The target is UPF0250 protein KA049_00085 from Betaproteobacteria.

Target sequence: MTTPNNPPSALEELMEFPCDFNLKVMGYNQPELVSEVCAIIAANCSDFDPEGNVTTRASSSAKYVALTVMMRAESKAQLDVIYQALHNHPLVKITL

Starting nanobody, numbered sequentially along the chain: EVQLVESGGGLVQAGGSLRLSCVASGISILSAALAWYRQPPGNERDWVATIILGETDYADSVKGRFTVSRDNAKNTLYLQMNSLEPEDTATYYCWDDIKEIWGQGTLVTVSS

Predicted complex (target, then binder):
């Protein structure tokens, strides 16, 4: 019941920071998706390594790609900024 | 935890129709990335259809014959299968594309 402003559900619960966090993103399978998602993470995470902390997988239909981003989450405010930027990105369809 | 439970499989004659159900728990069906796969006897699982945020896509072999739909009140994904052919005989699976979780499958047998 729930969230009129659509924040991610994980951010409504108390989390202990800092913590290791696996951010899941699904978006359109276009050349820019991975690099643009990584740019959003890198702008908000000081020690993010896109080669070591990102895995990709083609979705069931191959029209989409799924990314798992392993990051160190330092605060709720940091995660809120990241989720908002991803939600607003035209190539991103789902974030968890 | 996410669980997917398929039902509705059975024996049907060629040319017939059948509707499969996948009841989800632990997620909202409307915000999930879900797919149907099928595994013919002795073969690998083949992709059938995907629905992501209301956008659908279908394998060429089923376009025009199969339709996915959702019922939010029952948190259920459906696969409507029309004009069934013996080649559609398979165990049909529901798949959560982001959480990477399979259901247990439901067997469809199409007799000639």
């Amino acid at each position: 019941m729930t969230t009129p402003n659509n924040p991610p559900s994980a951010l409504e619960e108390l989390m202990e920071f800092p913590c290791d966090f696996n951010l899941k993103v699904m978006g359109y399978n276009q050349p820019e998706l991975v690099s643009e998602v990584c740019a959003i993470i890198a702008a908000n995470c000081s020690d993010f390594d896109p080669e070591g902390n990102v895995t990709t997988r083609a979705s069931s239909s191959a029209k989409y790609v799924a990314l798992t981003v392993m990051m160190r989450a330092e605060s709720k405010a940091q995660l809120d900024v990241i989720y908002q930027a991803l939600h607003n990105h035209p190539l991103v369809k789902i974030t968890l | 935890e996410v669980q997917l439970v398929e039902s509705g499989g059975g024996l049907v004659q060629a040319g017939g129709s059948l509707r499969l159900s996948c009841v989800a728990s632990g997620i909202s069906i409307l915000s999930a990335a879900l797919a149907w796969y099928r595994q013919p006897p002795g073969n690998e699982r083949d992709w059938v259809a995907t629905i992501i945020l209301g956008e659908t896509d279908y394998a060429d072999s089923v376009k025009g014959r199969f339709t996915v739909s959702r019922d939010n009140a029952k948190n259920t994904l459906y696969l409507q299968m029309n004009s069934l052919e013996p080649e559609d005989t398979a165990t049909y699976y529901c798949w959560d594309d982001i959480k990477e979780i399979w259901g247990q499958g439901t067997l469809v047998t199409v007799s000639s």

None of these binders was made or tested, and all structures and binding effects are predictions.

The first trial changed binder aspartate 97 to glutamate, in CDR3. After this edit, predicted affinity showed a large gain. Glu97 gave up packing against target Met26 but kept the salt bridge to target Arg57 and the hydrogen bonds to Arg57 and Ser60. Elsewhere, binder Asp57 gained a salt bridge to target Lys63, and binder Tyr37 replaced Thr50 as a hydrogen-bond partner of target Ser60. The longer acid may have let the surrounding interface settle better. This variant became the baseline.

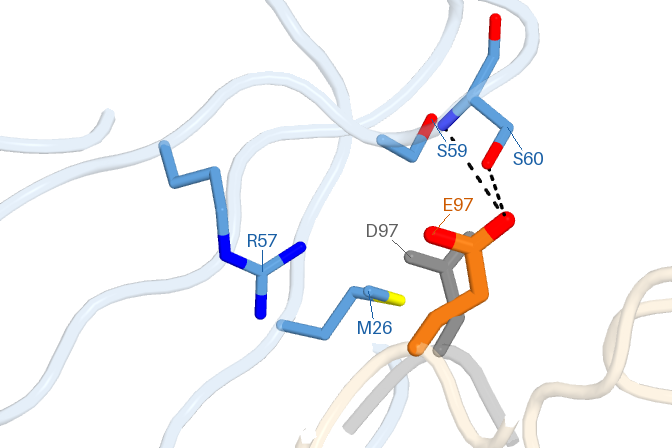
Aspartate 97 to glutamate, with the old side chain gray, the new one orange, and target Met26, Arg57, Ser59 and Ser60 blue. Dashes in these pictures mark polar contacts in a single prediction; the description keeps to bonds found in a majority of the models.

Once glutamate 97 to tyrosine and isoleucine 98 to tyrosine were introduced in CDR3, the modelled binder held the target much more loosely. The pose shifted, and Tyr97 lay against target Met26, Arg57 and Ala66 without the former salt bridge or hydrogen bonds. Tyr98 made a backbone hydrogen bond to target Lys24 but packed only against Leu96, where isoleucine had also reached Lys24, Met26 and Ile94. Either ring could have been responsible, and neither was kept.

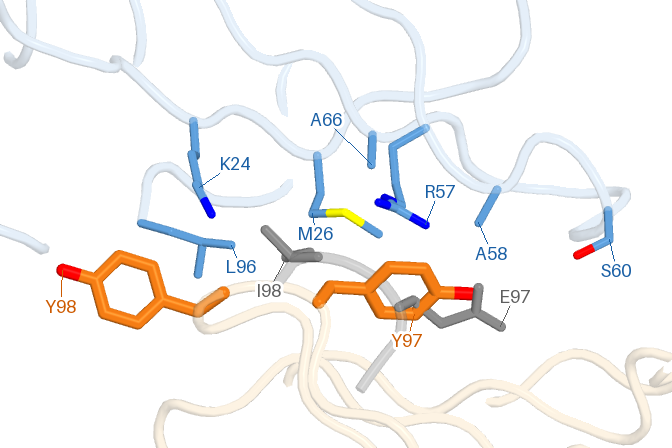
Glutamate 97 to tyrosine and isoleucine 98 to tyrosine, with target Lys24, Met26, Arg57, Ser60 and Leu96.

If isoleucine 52 to leucine were adopted in CDR2, the prediction ran, binding would be compromised. Leucine kept the packing against target Met26 and Tyr64 and added Lys93 and Ile94, so the contacts did not explain the loss. The baseline retained isoleucine.

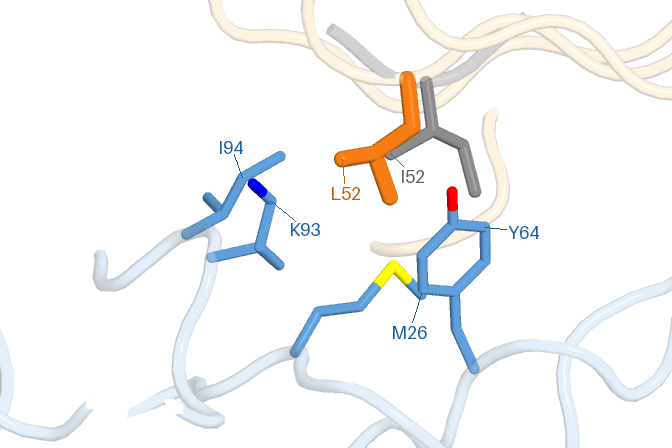
Isoleucine 52 to leucine, with target Met26, Tyr64, Lys93 and Ile94.

Next came binder aspartate 57 to phenylalanine, in CDR2. It hurt predicted binding badly, and no reliable complex emerged. Aspartate had rested against target Ser61 and paired with Lys63, a charge pairing that a neutral ring could not supply. The edit was dropped.

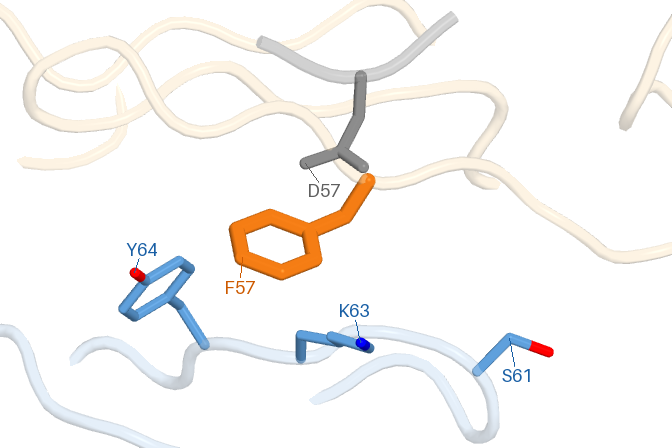
Aspartate 57 to phenylalanine, with target Ser61, Lys63 and Tyr64.

After threonine 50 to alanine, in CDR2, computed affinity fell far below the baseline. Threonine had only grazed target Ser60 and Ser61, and alanine grazed Ser60 alone. The hydrogen bond to Ser60 passed from binder Tyr37 to Trp47. These small changes hardly explained so large a loss, though the serine loop may have preferred a polar neighbor. Threonine stayed.

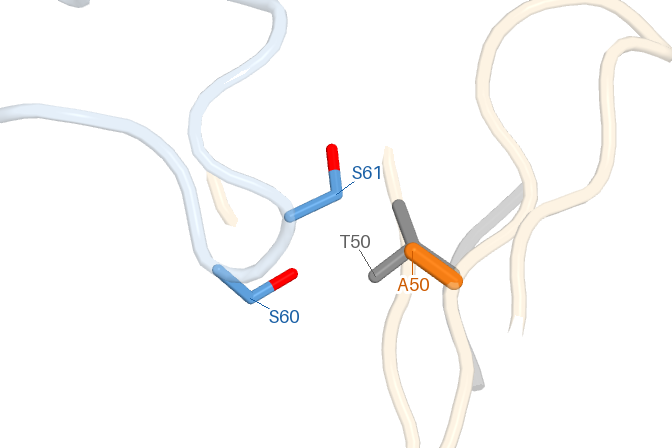
Threonine 50 to alanine, with target Ser60 and Ser61.

Once alanine 35 to valine in CDR1 was combined with isoleucine 98 to threonine in CDR3, predicted binding was far looser, with no dependable pose. Valine added bulk at the fringe of target Ser60, while threonine put a smaller, polar group where isoleucine had covered target Lys24, Met26, Ile94 and Leu96. Their effects could not be separated, and both were discarded.

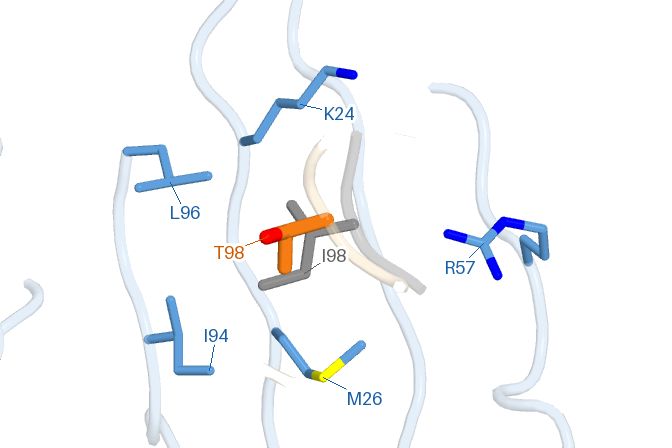
Isoleucine 98 to threonine, with target Lys24, Met26, Ile94 and Leu96.

With alanine 33 to phenylalanine in CDR1, binding would probably be severely compromised. The variant could not be placed on the target with confidence. Alanine already packed against target Met26, which suggested there was little room for a ring, and it remained in the baseline.

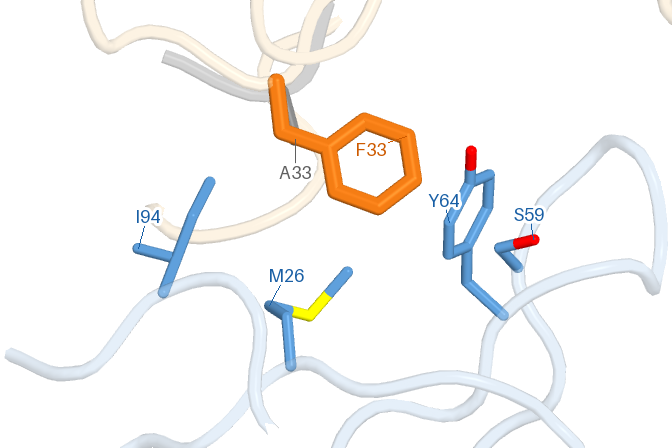
Alanine 33 to phenylalanine, with target Met26, Ser59, Tyr64 and Ile94.

The next trial concerned glutamate 97 to leucine. It greatly harmed predicted binding and left the pose unresolved. Leucine's side chain could neither pair with target Arg57 nor hydrogen-bond to Ser60. Together with the aspartate and tyrosine variants, this pointed to a preference for an acid, so glutamate stayed.

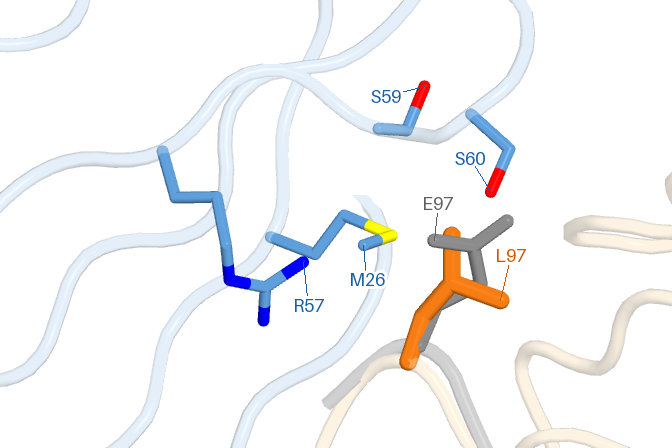
Glutamate 97 to leucine, overlaid on the earlier pose, with target Met26, Arg57, Ser59 and Ser60.

After threonine 50 to glutamate and isoleucine 98 to methionine, the binder showed a gain in predicted affinity. Where threonine had scarcely reached the target, Glu50 hydrogen-bonded to Ser59 and Ser61 and to the backbone of Ser60 and Ser61. A carboxylate is well suited to accepting bonds from such hydroxyls and amides. Flexible Met98 kept all of isoleucine's packing partners, added target Val25 and made a backbone hydrogen bond to Lys24. Either edit could have contributed, and both entered the baseline.

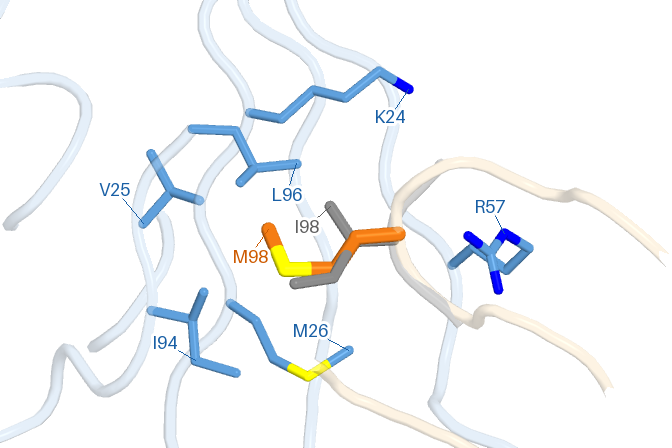
Isoleucine 98 to methionine, with target Lys24, Val25, Met26, Ile94 and Leu96.

One trial combined isoleucine 52 to leucine and glycine 54 to arginine in CDR2 with lysine 99 to arginine and glutamate 100 to arginine in CDR3. Once these were adopted, the modelled binder bound more tightly. Leu52 again extended its packing to target Lys93 and Ile94, Arg54 made no lasting contact, and Arg99 lay against target Leu96 as lysine had. Arg100 exchanged a salt bridge with target Arg57 for an encounter between like charges, ordinarily a liability.

Elsewhere, binder Glu50 gained packing against target Tyr64, and binder Glu55 gained packing and a hydrogen bond with target Tyr28, while binder Met98 lost its backbone bond. Since leucine alone had lowered the earlier prediction, the benefit may have come from the other edits or from the changed context. All four were carried forward.

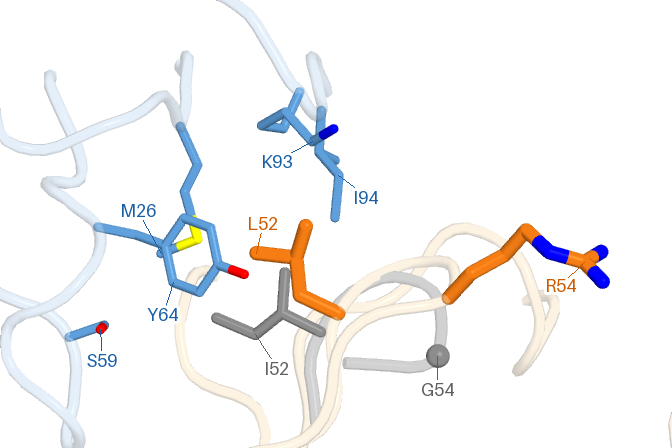
Isoleucine 52 to leucine and glycine 54 to arginine, with target Met26, Tyr64, Lys93 and Ile94.

If glutamate 50 to threonine and arginine 99 to glutamate were made together, binding would probably be much weaker. Glu99 traded packing against target Leu96 for a salt bridge to Lys24, but Thr50 lost all of glutamate's hydrogen bonds to the serine loop. That lost network was a plausible cause, though not an isolated one. The baseline stood.

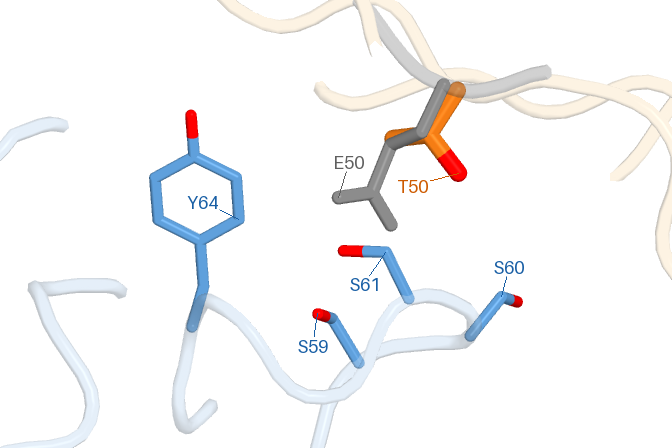
Glutamate 50 to threonine, with target Ser59, Ser60, Ser61 and Tyr64.

Then came glutamate 55 to tyrosine in CDR2, with arginine 99 to tryptophan. The pair sharply reduced predicted binding and gave no trustworthy pose. Glu55 had hydrogen-bonded to target Tyr28 and Tyr64 and formed salt bridges with Lys63 and Lys93, a role tyrosine seemed unlikely to fill. The bulk of tryptophan beside target Leu96 may also have mattered. Neither edit was retained.

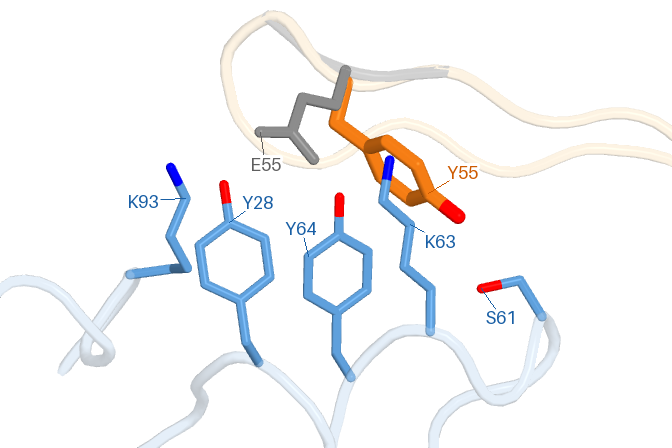
Glutamate 55 to tyrosine, overlaid on the earlier pose, with target Tyr28, Lys63, Tyr64 and Lys93.

After alanine 32 to methionine in CDR1, along with glutamate 50 to proline, glutamate 55 to tryptophan and aspartate 57 to serine, predicted affinity showed a large loss. No convincing complex formed. Ala32 had only brushed target Ile94, but the other edits removed three acids that engaged the target's serine loop, tyrosines and lysines. No single edit could be blamed, and the set was dropped.

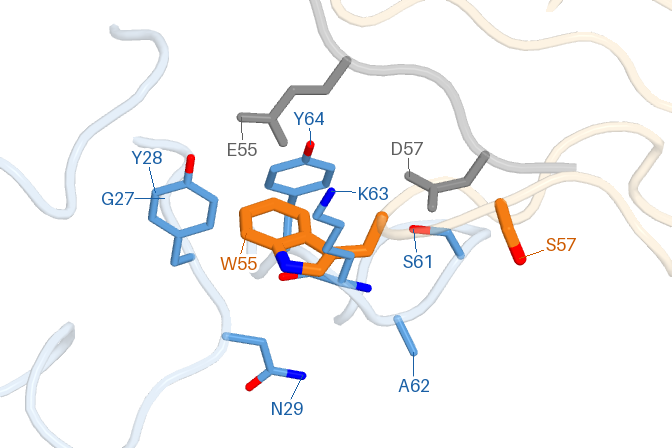
Glutamate 55 to tryptophan and aspartate 57 to serine, overlaid on the earlier pose, with target Tyr28, Ser61, Lys63 and Tyr64.

Once isoleucine 29 to valine in CDR1 was paired with glutamate 50 to threonine, computed binding was far looser. Neither residue at binder position 29 held a contact with the target, while Thr50 again forfeited the serine-loop hydrogen bonds. Binder Ala33 also lost target Met26, and binder Glu97 lost its backbone bond to target Arg57. Two large losses sharing this reversion strengthened the inference that Glu50 mattered. The baseline was unchanged.

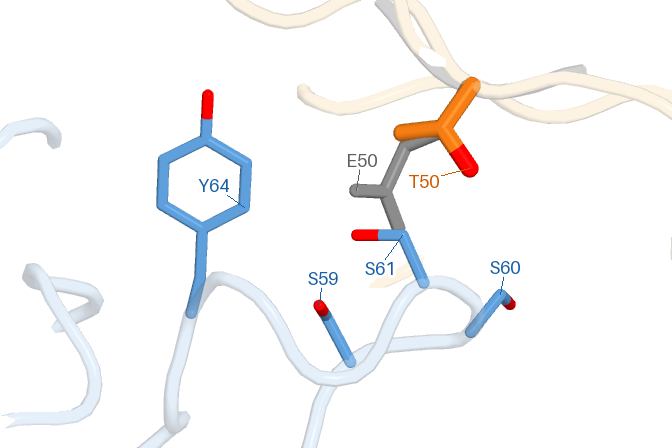
Glutamate 50 to threonine, with target Ser59, Ser60, Ser61 and Tyr64.

If alanine 33 to phenylalanine, leucine 53 to isoleucine, glutamate 55 to arginine and arginine 100 to alanine were combined, binding would probably suffer greatly. The pose became uncertain. Phe33 had been damaging alone, and Arg55 brought positive charge to a site flanked by target Lys63 and Lys93. The effects of altering binder Leu53, which packed against target Lys93, and Arg100 could not be distinguished. None was kept.

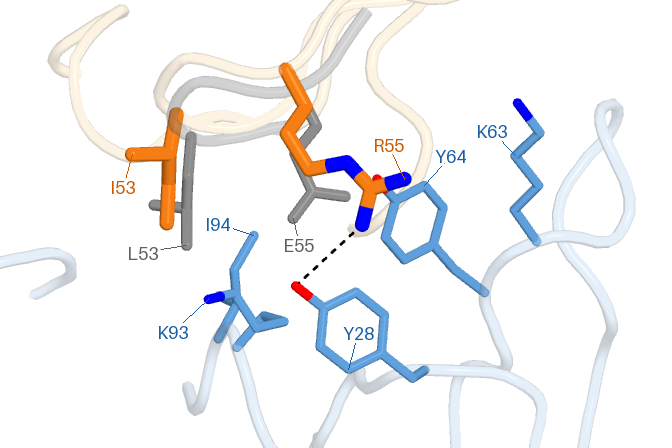
Glutamate 55 to arginine and leucine 53 to isoleucine, with target Tyr28, Lys63, Tyr64 and Lys93.

Another trial joined serine 31 to lysine in CDR1 with glutamate 50 to glycine, leucine 53 to valine and aspartate 57 to methionine. It hurt predicted binding severely. Lys31, like serine, only skimmed target Ile94. Gly50 lost hold of the serine loop, Val53 scarcely reached target Lys93, and Met57 packed against target Lys63 and Tyr64 without a salt bridge. Binder Glu55 also lost its pairing with Lys93. The combined loss of polar contacts probably contributed, and the baseline stood.

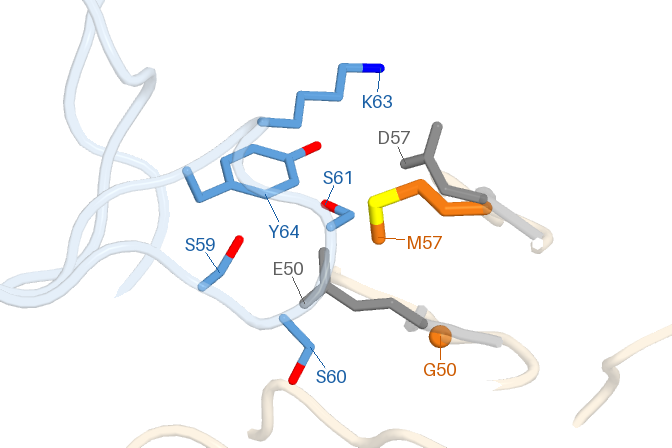
Glutamate 50 to glycine and aspartate 57 to methionine, with target Ser59, Ser60, Ser61, Lys63 and Tyr64.

After aspartate 57 to glutamate, predicted affinity was roughly level with the baseline. Glu57 preserved the packing against target Ser61 and the salt bridge to Lys63, adding some packing against that lysine. Charge seemed to matter more than length here. Aspartate was retained.

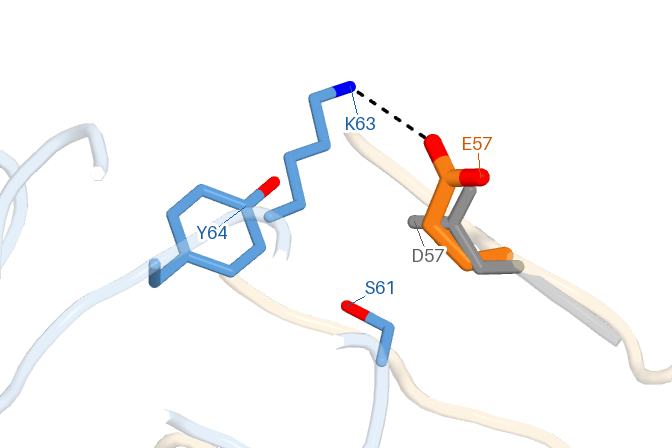
Aspartate 57 to glutamate, with target Ser61, Lys63 and Tyr64.

The best design overall carried Glu50, Leu52, Arg54, Glu97, Met98, Arg99 and Arg100. It had a confidently modelled interface and was predicted to bind far better than the starting nanobody.

Final sequence: EVQLVESGGGLVQAGGSLRLSCVASGISILSAALAWYRQPPGNERDWVAEILLRETDYADSVKGRFTVSRDNAKNTLYLQMNSLEPEDTATYYCWDEMRRIWGQGTLVTVSS

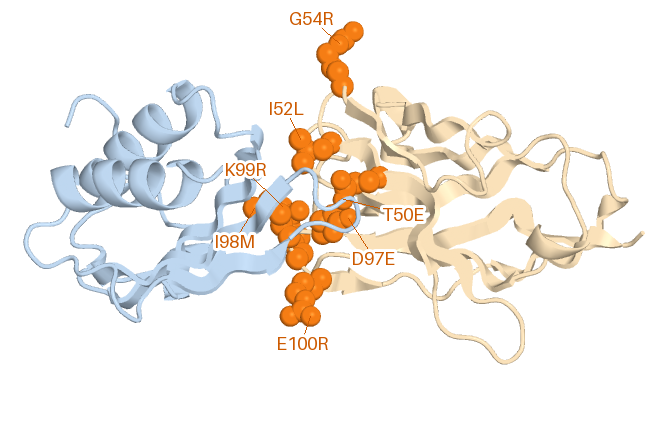
The final complex, with the target pale blue, the binder pale orange and the side chains that differ from the start as orange spheres.

The predictions favored a binder that met this target's polar surface with acids. Binder position 97 did best with glutamate, which hydrogen-bonded to target Ser60 and Arg57, although its salt bridge was absent from the final model. Glutamate at 50 engaged the target's Ser59 to Ser61 loop, and either acid at binder position 57 paired with target Lys63. Glutamate at 55 linked target Tyr28, Tyr64, Lys63 and Lys93, though it was only ever replaced alongside other edits.

Against the target patch around Met26, Ile94 and Leu96, the predictions favored methionine or isoleucine at binder position 98, an aliphatic side chain at 52 and a small alanine at 33. Framework Tyr37 and Trp47 supported the serine loop but were never varied, and the three new arginines had no individually established benefit. The changes to avoid were a bulky ring at 33, the loss of any of the four acids, and extra packing gained at the expense of their hydrogen bonds and salt bridges.